# An antibody interface on a staphylococcal VRR-NUC domain

The target is a VRR-NUC domain-containing protein from Staphylococcus, and the sequence may represent only one of its domains.

Target sequence: MASESKTITKIDKNLKKDGRFYTNIHGSGMANKNGVFDYVTLDANGLFLGIEAKSSRGKVYPNQLRRCREIIEKGGRAVIAYPEAFDISAIDSHKVPKYNYIDEDTKLPKETLEIVLKGGETYGE

The binder is an antibody Fv, numbered sequentially along each chain.

Starting design: VH: QVQLVQSGAEVKKPGASVKVSCKASGYTSEFGVMHWVRQAPGQRLEWMGWILLFLGPTRYSQKFQDRVTITRDTSTTTAYMELSSLRSEDTAVYYCALRGYEGGEPKTLIWGQGTMVTVSS VL: DIVMTQSPDSLAVSLGERATINCKSSQSLLNKYNKENSLAWYQQKPGQPPNLLIYWASTRASGVPDRFSGSGSGTDFTLTISSLQAEDVAVYYCHQSYPYSSTFGGGTKVEIK

Computed backbone of the complex, before any changes:
């Protein structure tokens, strides 16, 4: 079992070792204004990548999934990260498990996964 | 779907500055990475820098870092590139190019039409 | 900054023949974690912005004819046009965008011999 701070430490180490741009916007007014992402970065191909960090048992809330949808609709990528399996190289290669937003069930598997939109349809369309 | 429309051609004297705008629309306007690239007549493409539209961080080419400023307008979907202390060798077409995750191709750059900037005495 | 070097600067090829363009980077473009090369090839015709042909060194963009192929890894990359067509007359650029900068090669002008 690992805290959210352990997940943040893993994300920081992965991104720092890779040397890519990133910023942690967890907490404070920036997180409140822009939703729930803890990290803003770019993937290896320069696409926007938002990462939400969770503790091992952390719950994903509906507003977090809505923010993921908003980013993806605008051409970005969104990842929910758990401490056991965070690996930026797997994210870059599109090899993390994917969760289709259209199912909008907040009982997602508690593992690092990428949120995607089902082809041709978006929530509320 | 996504379109990049740049401001019109400019004629400037040496020592002046130019500010080129690039208005984006569509799903990537807030979370995209906007690149600025120029091409002098008959010359290669030169990358100048990028801005992440969401929070505004930038990276600049070493060649241009002392003279270029890339910004964006938080109230619109517009990015700007300003080049100062213009010289005749800055005569070029200036492009914006957006990297987003739209239209099917995840690695596709969407290019603006280009803005001709002419620097002459 | 990563320096991208293309060769040759220009290339004259008969219709239907093979054109080969080389690109070298001053640093490896291979991401050792995901094994992808952050290398793209663009085609540019006069008065137009560049068009993407190849990304990740060897993946053809949608709608690009099969005669275009990319190969190579690390620091050495190749664009091949297997059977040159009249509409392929253009300048070709290699491009890198990893890790945090973006640079283009000097370009290769392809002409009909």
């Amino acid at each position: 079992m690992a805290s959210e701070s352990k997940t943040i430490t893993k994300i920081d180490k992965n991104l720092k070792k890779d040397g890519r741009f990133y910023t942690n916007i967890h907490g404070s007014g920036m997180a409140n204004k822009n939703g729930v992402f803890d990290y803003v970065t770019l993937d290896a191909n320069g696409l926007f990548l938002g990462i939400e960090a969770k503790s091992s048992r952390g719950k994903v809330y509906p507003n977090q999934l809505r923010r993921c949808r908003e980013i993806i609709e605008k051409g970005g990528r969104a990842v929910i990260a758990y401490p056991e399996a965070f690996d930026i190289s797997a994210i870059d290669s599109h090899k993390v498990p994917k969760y289709n937003y259209i199912d909008e069930d907040t009982k997602l598997p508690k593992e690092t996964l990428e949120i995607v939109l089902k082809g041709g349809e978006t929530y509320g369309e | 779907q996504v379109q990049l429309v740049q401001s019109g051609a400019e004629v400037k004297k040496p020592g002046a500055s130019v500010k080129v705008s690039c208005k984006a629309s569509g799903y990537t306007s807030e979370f995209g990475v906007m690149h600025w690239v120029r091409q002098a007549p008959g010359q290669r493409l030169e990358w100048m820098g990028w801005i992440l539209l969401f929070l505004g961080p930038t990276r600049y080419s070493q060649k241009f870092q002392d003279r270029v400023t890339i910004t964006r307008d938080t109230s619109t979907t517009t990015a700007y590139m300003e080049l100062s202390s213009l010289r005749s060798e800055d005569t070029a077409v200036y492009y914006c190019a957006l990297r987003g995750y739209e239209g099917g191709e995840p690695k596709t750059l969407i290019w603006g039409q280009g803005t001709m900037v002419t620097v002459s005495s | 900054d990563i320096v991208m070097t293309q060769s040759p600067d220009s290339l004259a090829v008969s219709l239907g023949e093979r054109a080969t363009i080389n690109c070298k980077s001053s640093q490896s473009l291979l991401n050792k974690y995901n094994k992808e090369n952050s290398l793209a090839w663009y085609q540019q015709k006069p008065g137009q912005p560049p068009n993407l042909l190849i990304y990740w060194a060897s993946t053809r963009a949608s709608g690009v004819p099969d005669r275009f192929s990319g190969s190579g890894s690390g620091t050495d990359f190749t664009l091949t046009i297997s059977s040159l067509q009249a509409e392929d007359v253009a300048v070709y650029y290699c491009h890198q965008s990893y890790p945090y900068s973006s640079t283009f090669g000097g370009g290769t002008k392809v002409e009909i011999k």

The site includes strand residues such as target Leu42 and Phe48, loop residues such as Phe21, Asn45 and Glu121, and helical residues such as Asp18 and Lys74. All structures and effects on binding are computed estimates, plausible but unmeasured. Each candidate is built on and compared with the reference, the best design up to that point. The first reference is the starting design, which has no reliably modelled binding pose.

## CDR-H1 and the third loop of each chain

Heavy-chain F31R is predicted to leave the antibody a weaker binder. A flexible cation replaces an aromatic ring in CDR-H1, but neither design settles into a dependable pose, so no contact explains the loss. The mutation is dropped.

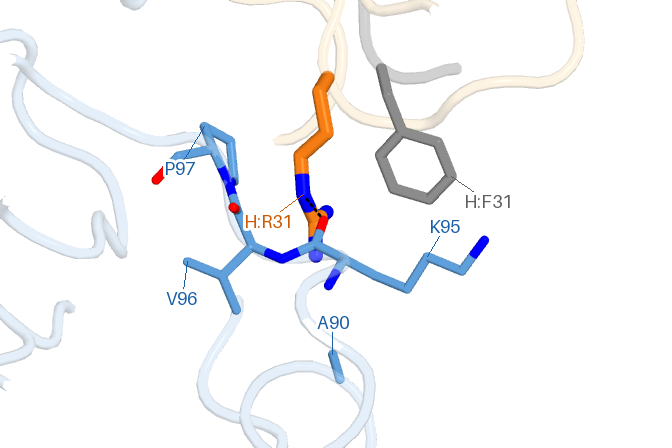
Heavy-chain F31R (old side chain gray, new orange) is shown with target Ala90, Lys95, Val96 and Pro97 (blue), the old binder laid onto the new pose. Here and below, any dashes link polar atoms that lie close in one sampled model; the text counts only contacts that most of the models share.

For heavy-chain F31Y + light-chain Y98R, predicted binding is weakened relative to the reference. The first mutation adds a hydroxyl to the ring, and the second puts a charge in CDR-L3. The pose remains uncertain, neither mutation can be singled out, and both are discarded.

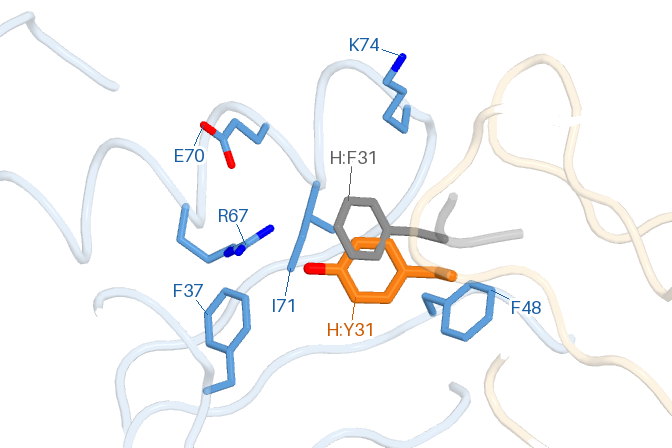
Heavy-chain F31Y is shown with target Phe37, Phe48, Arg67, Glu70, Ile71 and Lys74.

With heavy-chain E105R in place, the target is predicted to be engaged better than by the reference. A credible pose now emerges, although the new CDR-H3 arginine makes no stable target contact. Reversing the charge may suit a site with several acidic residues, but no specific pairing supports this inference. The candidate becomes the reference.

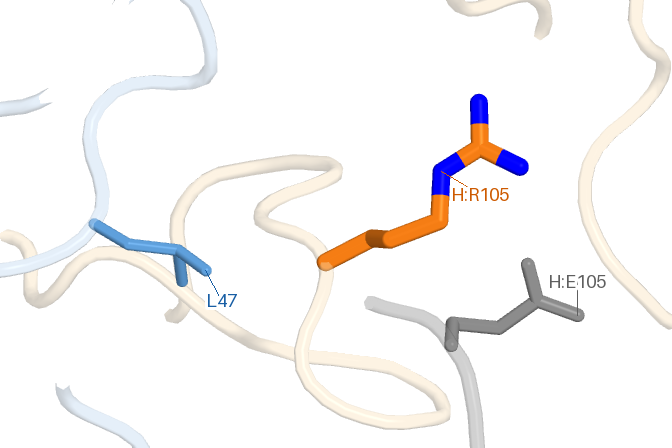
Heavy-chain E105R is shown with target Leu47, the old binder laid onto the new pose.

Modelled binding after heavy-chain T28A + light-chain S102W is far better than that of the reference. Neither position, in CDR-H1 and CDR-L3 respectively, holds a steady target contact before or after. Elsewhere, heavy-chain Tyr101 takes over from heavy-chain Pro106 in packing against target Asn45 and hydrogen-bonds to that residue's backbone, while light-chain Tyr100 gains contact with target Phe21. The benefit therefore seems indirect, perhaps through loop positioning, and cannot be assigned to either mutation. Both are carried forward.

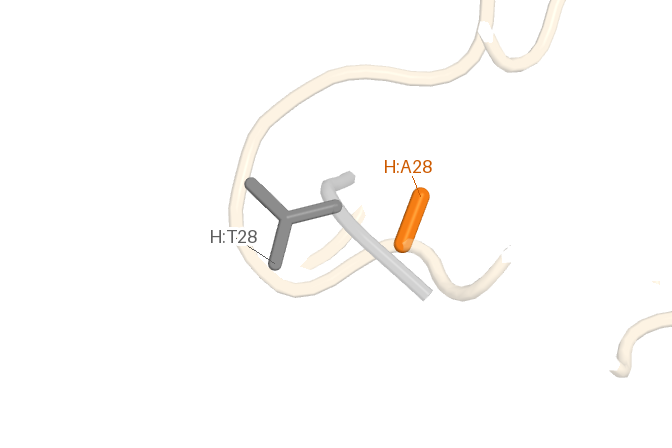
Heavy-chain T28A is shown, with no target residue close enough to draw.

## CDR-L1 and the heavy-chain loops

Heavy-chain L52F + light-chain N34R yields a much weaker predicted binder. In the reference, heavy-chain Leu52 of CDR-H2 rests against target Phe48, and light-chain Asn34 of CDR-L1 hydrogen-bonds to target Asn45. The candidate has no dependable pose. Both replacements are larger, so crowding is plausible at either position, and the pair is rejected.

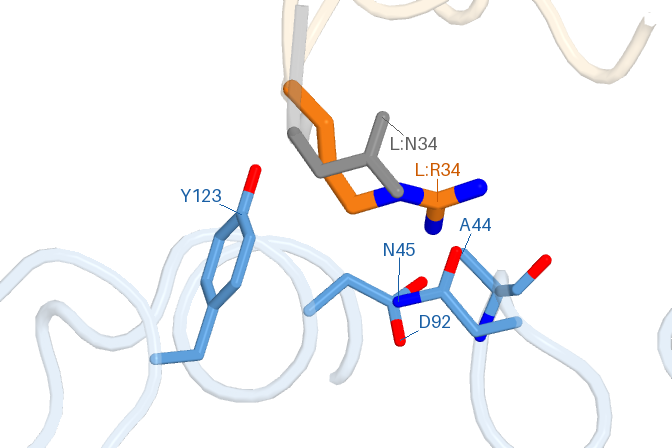
Light-chain N34R is shown with target Ala44, Asn45, Asp92 and Tyr123, the variant laid onto the earlier design's pose.

For heavy-chain R99P + light-chain N31H, computed binding is improved relative to the reference. The light-chain histidine lies against target Ala44, which the asparagine only grazed, and neighbouring light-chain Lys32 gains a salt bridge to target Asp18. Heavy-chain position 99 has no persistent target contact in either form, though proline may restrain the base of CDR-H3. Either mutation could contribute, and both enter the reference.

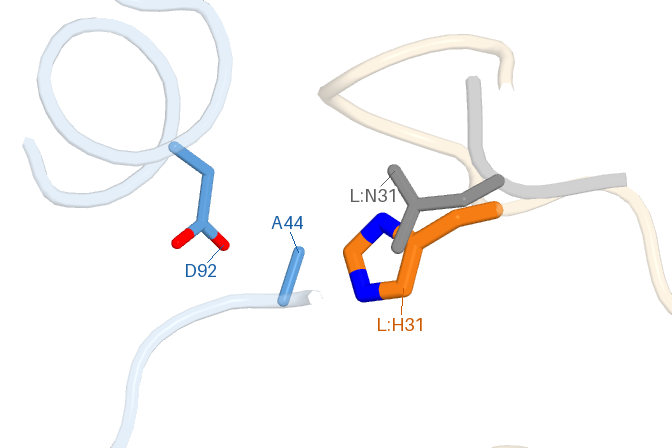
Light-chain N31H is shown with target Ala44 and Asp92.

## CDR-H3 and its surroundings

With heavy-chain G103N, the target is expected to be engaged about as well as by the reference. The glycine only brushes target Glu121 and Tyr123, and the asparagine makes no lasting contact. Heavy-chain Leu52 loses contact with target Phe21, while heavy-chain Glu102 no longer sits beside the like-charged target Glu121. These changes may be minor or may cancel, and the reference is kept.

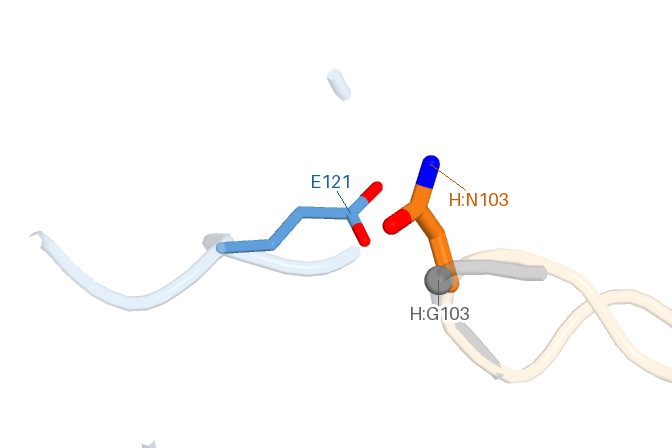
Heavy-chain G103N is shown with target Glu121.

Predicted binding after heavy-chain L109S is on par with that of the reference. Neither leucine nor serine holds on to the target, which may explain the tolerance for a smaller, polar side chain. Heavy-chain Glu102 again parts from target Glu121 without evident benefit, and the mutation is not retained.

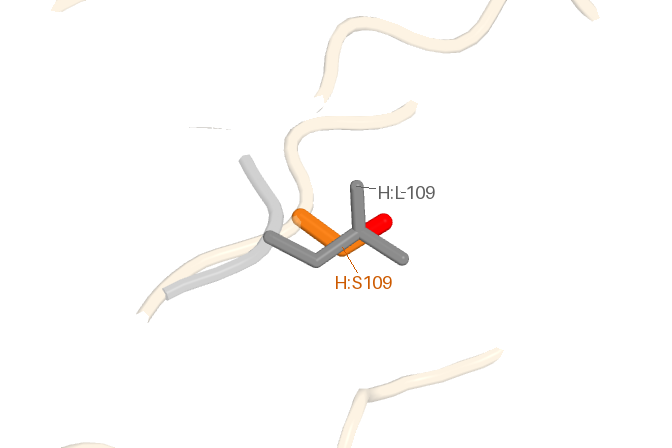
Heavy-chain L109S is shown, with no target residue close enough to draw.

Heavy-chain K107P leaves a far weaker binder in the model. The lysine forms a salt bridge with target Glu121, which proline cannot replace. Heavy-chain Tyr101 also loses its hydrogen bond to the target Gly46 backbone, and light-chain Trp56 its packing on target Asn45. Losing the charge and constraining the loop probably both matter, outweighing any relief as heavy-chain Glu102 leaves target Glu121. The lysine stays.

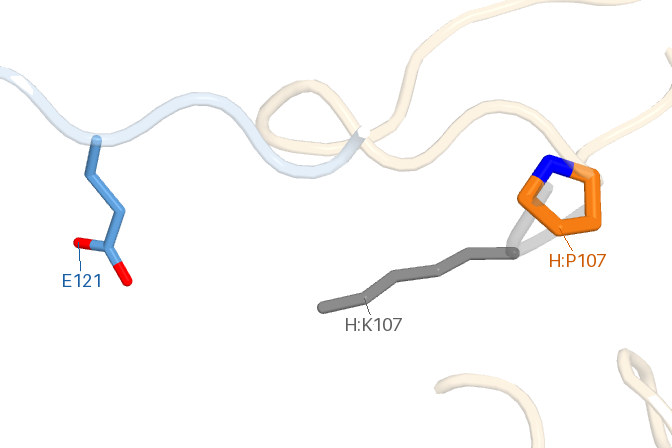
Heavy-chain K107P is shown with target Glu121.

For heavy-chain L52V + Y101Q, predicted binding is greatly weakened relative to the reference. The shorter valine keeps target Phe48 but loses Phe21. The tyrosine packs on target Asn45 and Leu47 and hydrogen-bonds to the backbone of Asn45 and Gly46, whereas glutamine merely lies against Leu47 and Gly75. The pose shifts, bringing the heavy chain onto target Phe37 and His94 while light-chain Lys32 and Tyr33 lose their polar links to target Asp18. Removal of the tyrosine is a plausible cause, but it is not tested alone. Neither mutation is kept.

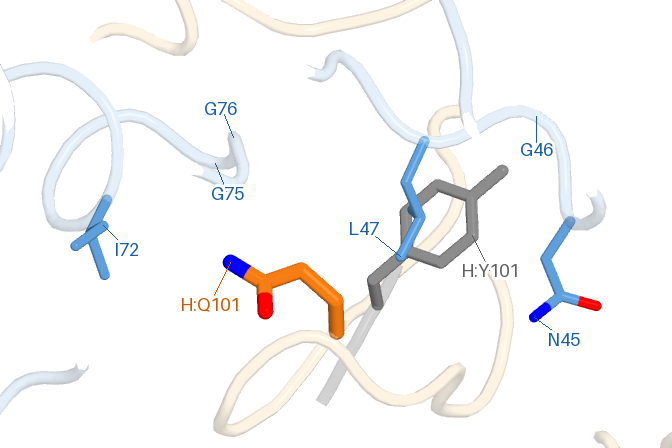
Heavy-chain Y101Q is shown with target Asn45, Gly46, Leu47, Ile72, Gly75 and Gly76.

## The first loops and CDR-H2

With heavy-chain A28D, the target is modelled as engaged about as well as by the reference. The alanine has no stable contact, and the aspartate just reaches target Lys74 without forming a salt bridge. Light-chain Tyr100 gains packing on target Asp43 and Ala44, while heavy-chain Leu52 loses Phe21. The position appears peripheral, and alanine remains.

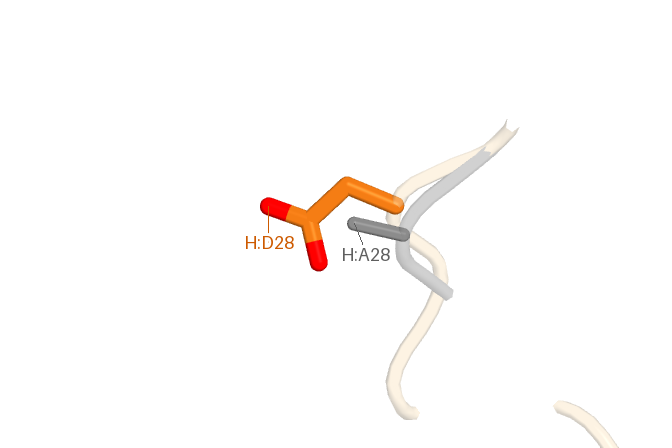
Heavy-chain A28D is shown, with no target residue close enough to draw.

Computed binding after light-chain N34T is comparable to that of the reference. The hydrogen bond to target Asn45 gives way to packing on target Asp92. Light-chain Tyr100 again gains target Asp43 and Ala44, while heavy-chain Leu55 and Arg105 lose target Met30 and Tyr123, respectively. The hydrogen bond thus seems replaceable, so its loss alone is unlikely to explain the earlier arginine-containing candidate. The reference is unchanged.

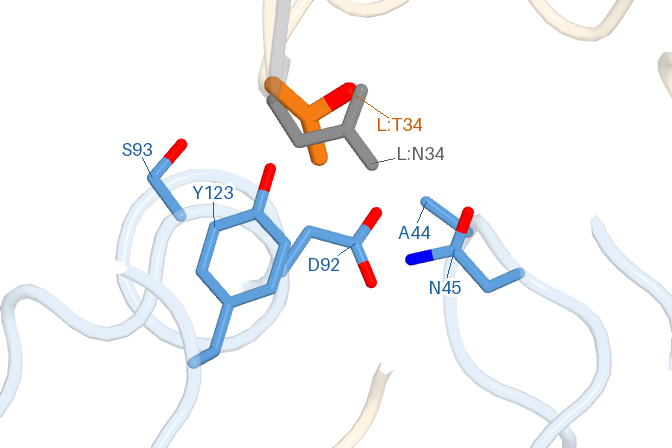
Light-chain N34T is shown with target Ala44, Asn45, Asp92, Ser93 and Tyr123.

Heavy-chain F31N + light-chain H31Y is predicted to make a much weaker binder. In the reference, the phenylalanine packs against target Phe48, Ile71 and Lys74, and the histidine against target Ala44. The candidate cannot be placed reliably. A small amide would cover that largely nonpolar patch poorly, consistent with the earlier replacements of this phenylalanine, but the larger light-chain tyrosine may also interfere. Both mutations are set aside.

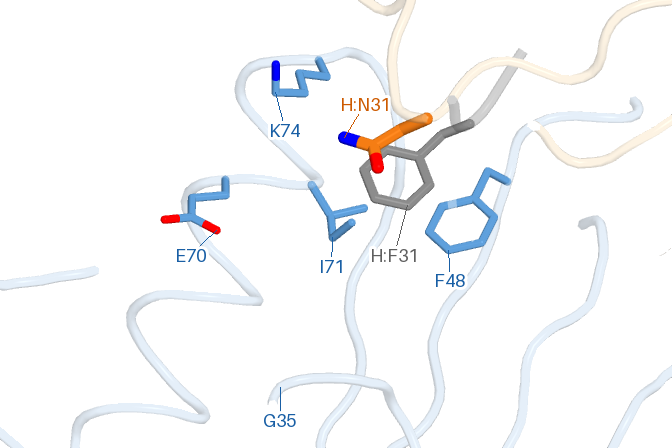
Heavy-chain F31N is shown with target Gly35, Phe48, Glu70, Ile71 and Lys74.

For heavy-chain L55I, predicted binding is essentially unchanged relative to the reference. The CDR-H2 leucine touches target Met30, and isoleucine adds Thr23 and Val40. Both aliphatic shapes appear to suit this surface, with no clear return on the extra packing, so leucine is retained.

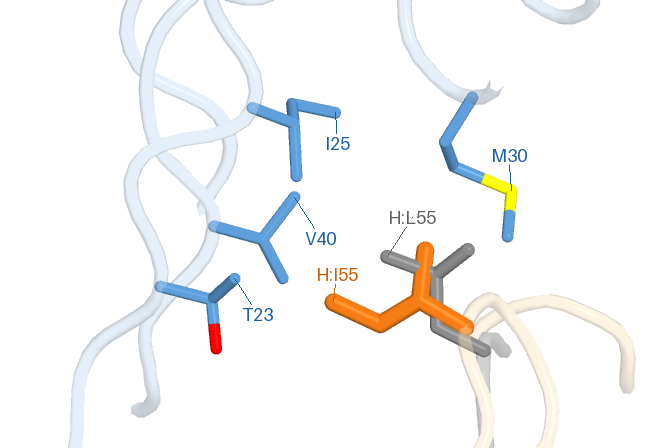
Heavy-chain L55I is shown with target Thr23, Ile25, Met30 and Val40.

## The assembled interface

The best design carries heavy-chain T28A + R99P + E105R and light-chain N31H + S102W. It has a confidently modelled interface and is predicted to bind far better than the starting design.

Final design: VH: QVQLVQSGAEVKKPGASVKVSCKASGYASEFGVMHWVRQAPGQRLEWMGWILLFLGPTRYSQKFQDRVTITRDTSTTTAYMELSSLRSEDTAVYYCALPGYEGGRPKTLIWGQGTMVTVSS VL: DIVMTQSPDSLAVSLGERATINCKSSQSLLHKYNKENSLAWYQQKPGQPPNLLIYWASTRASGVPDRFSGSGSGTDFTLTISSLQAEDVAVYYCHQSYPYSWTFGGGTKVEIK

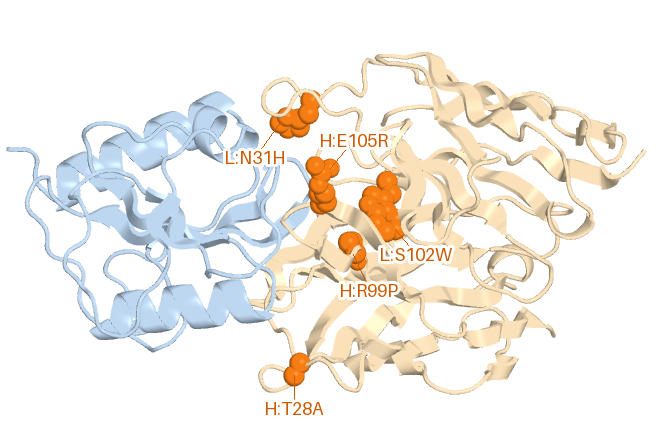
The final complex is shown with the target pale blue, the binder pale orange and side chains that differ from the start as orange spheres.

The predictions favor nonpolar coverage of target Phe21, Leu42, Phe48 and Ile71, supplied by heavy-chain Phe31, Trp50, Leu52 and Phe54, with leucine or isoleucine at heavy-chain position 55. Along the target segment from Leu42 to Leu47, they favor aromatic side chains that both pack and hydrogen-bond: heavy-chain Tyr101 and light-chain Trp56 and Tyr100. Light-chain His31 and a compact polar residue at light-chain position 34 sit alongside them.

Complementary charges complete the modelled interface, pairing heavy-chain Lys107 with target Glu121, light-chain Lys32 with Asp18, and heavy-chain Glu30 with Lys74. Arginine is preferred to glutamate at heavy-chain position 105. Heavy-chain Ala28 and Pro99 and light-chain Trp102 accompany predicted gains without steady target contacts, so any help from them is probably indirect.

The predictions argue against proline at heavy-chain position 107 and against the tested replacements of heavy-chain Phe31. On evidence from paired mutations only, they also discourage resizing heavy-chain Leu52, removing the ring of heavy-chain Tyr101, and placing tyrosine at light-chain position 31 or arginine at light-chain positions 34 and 98.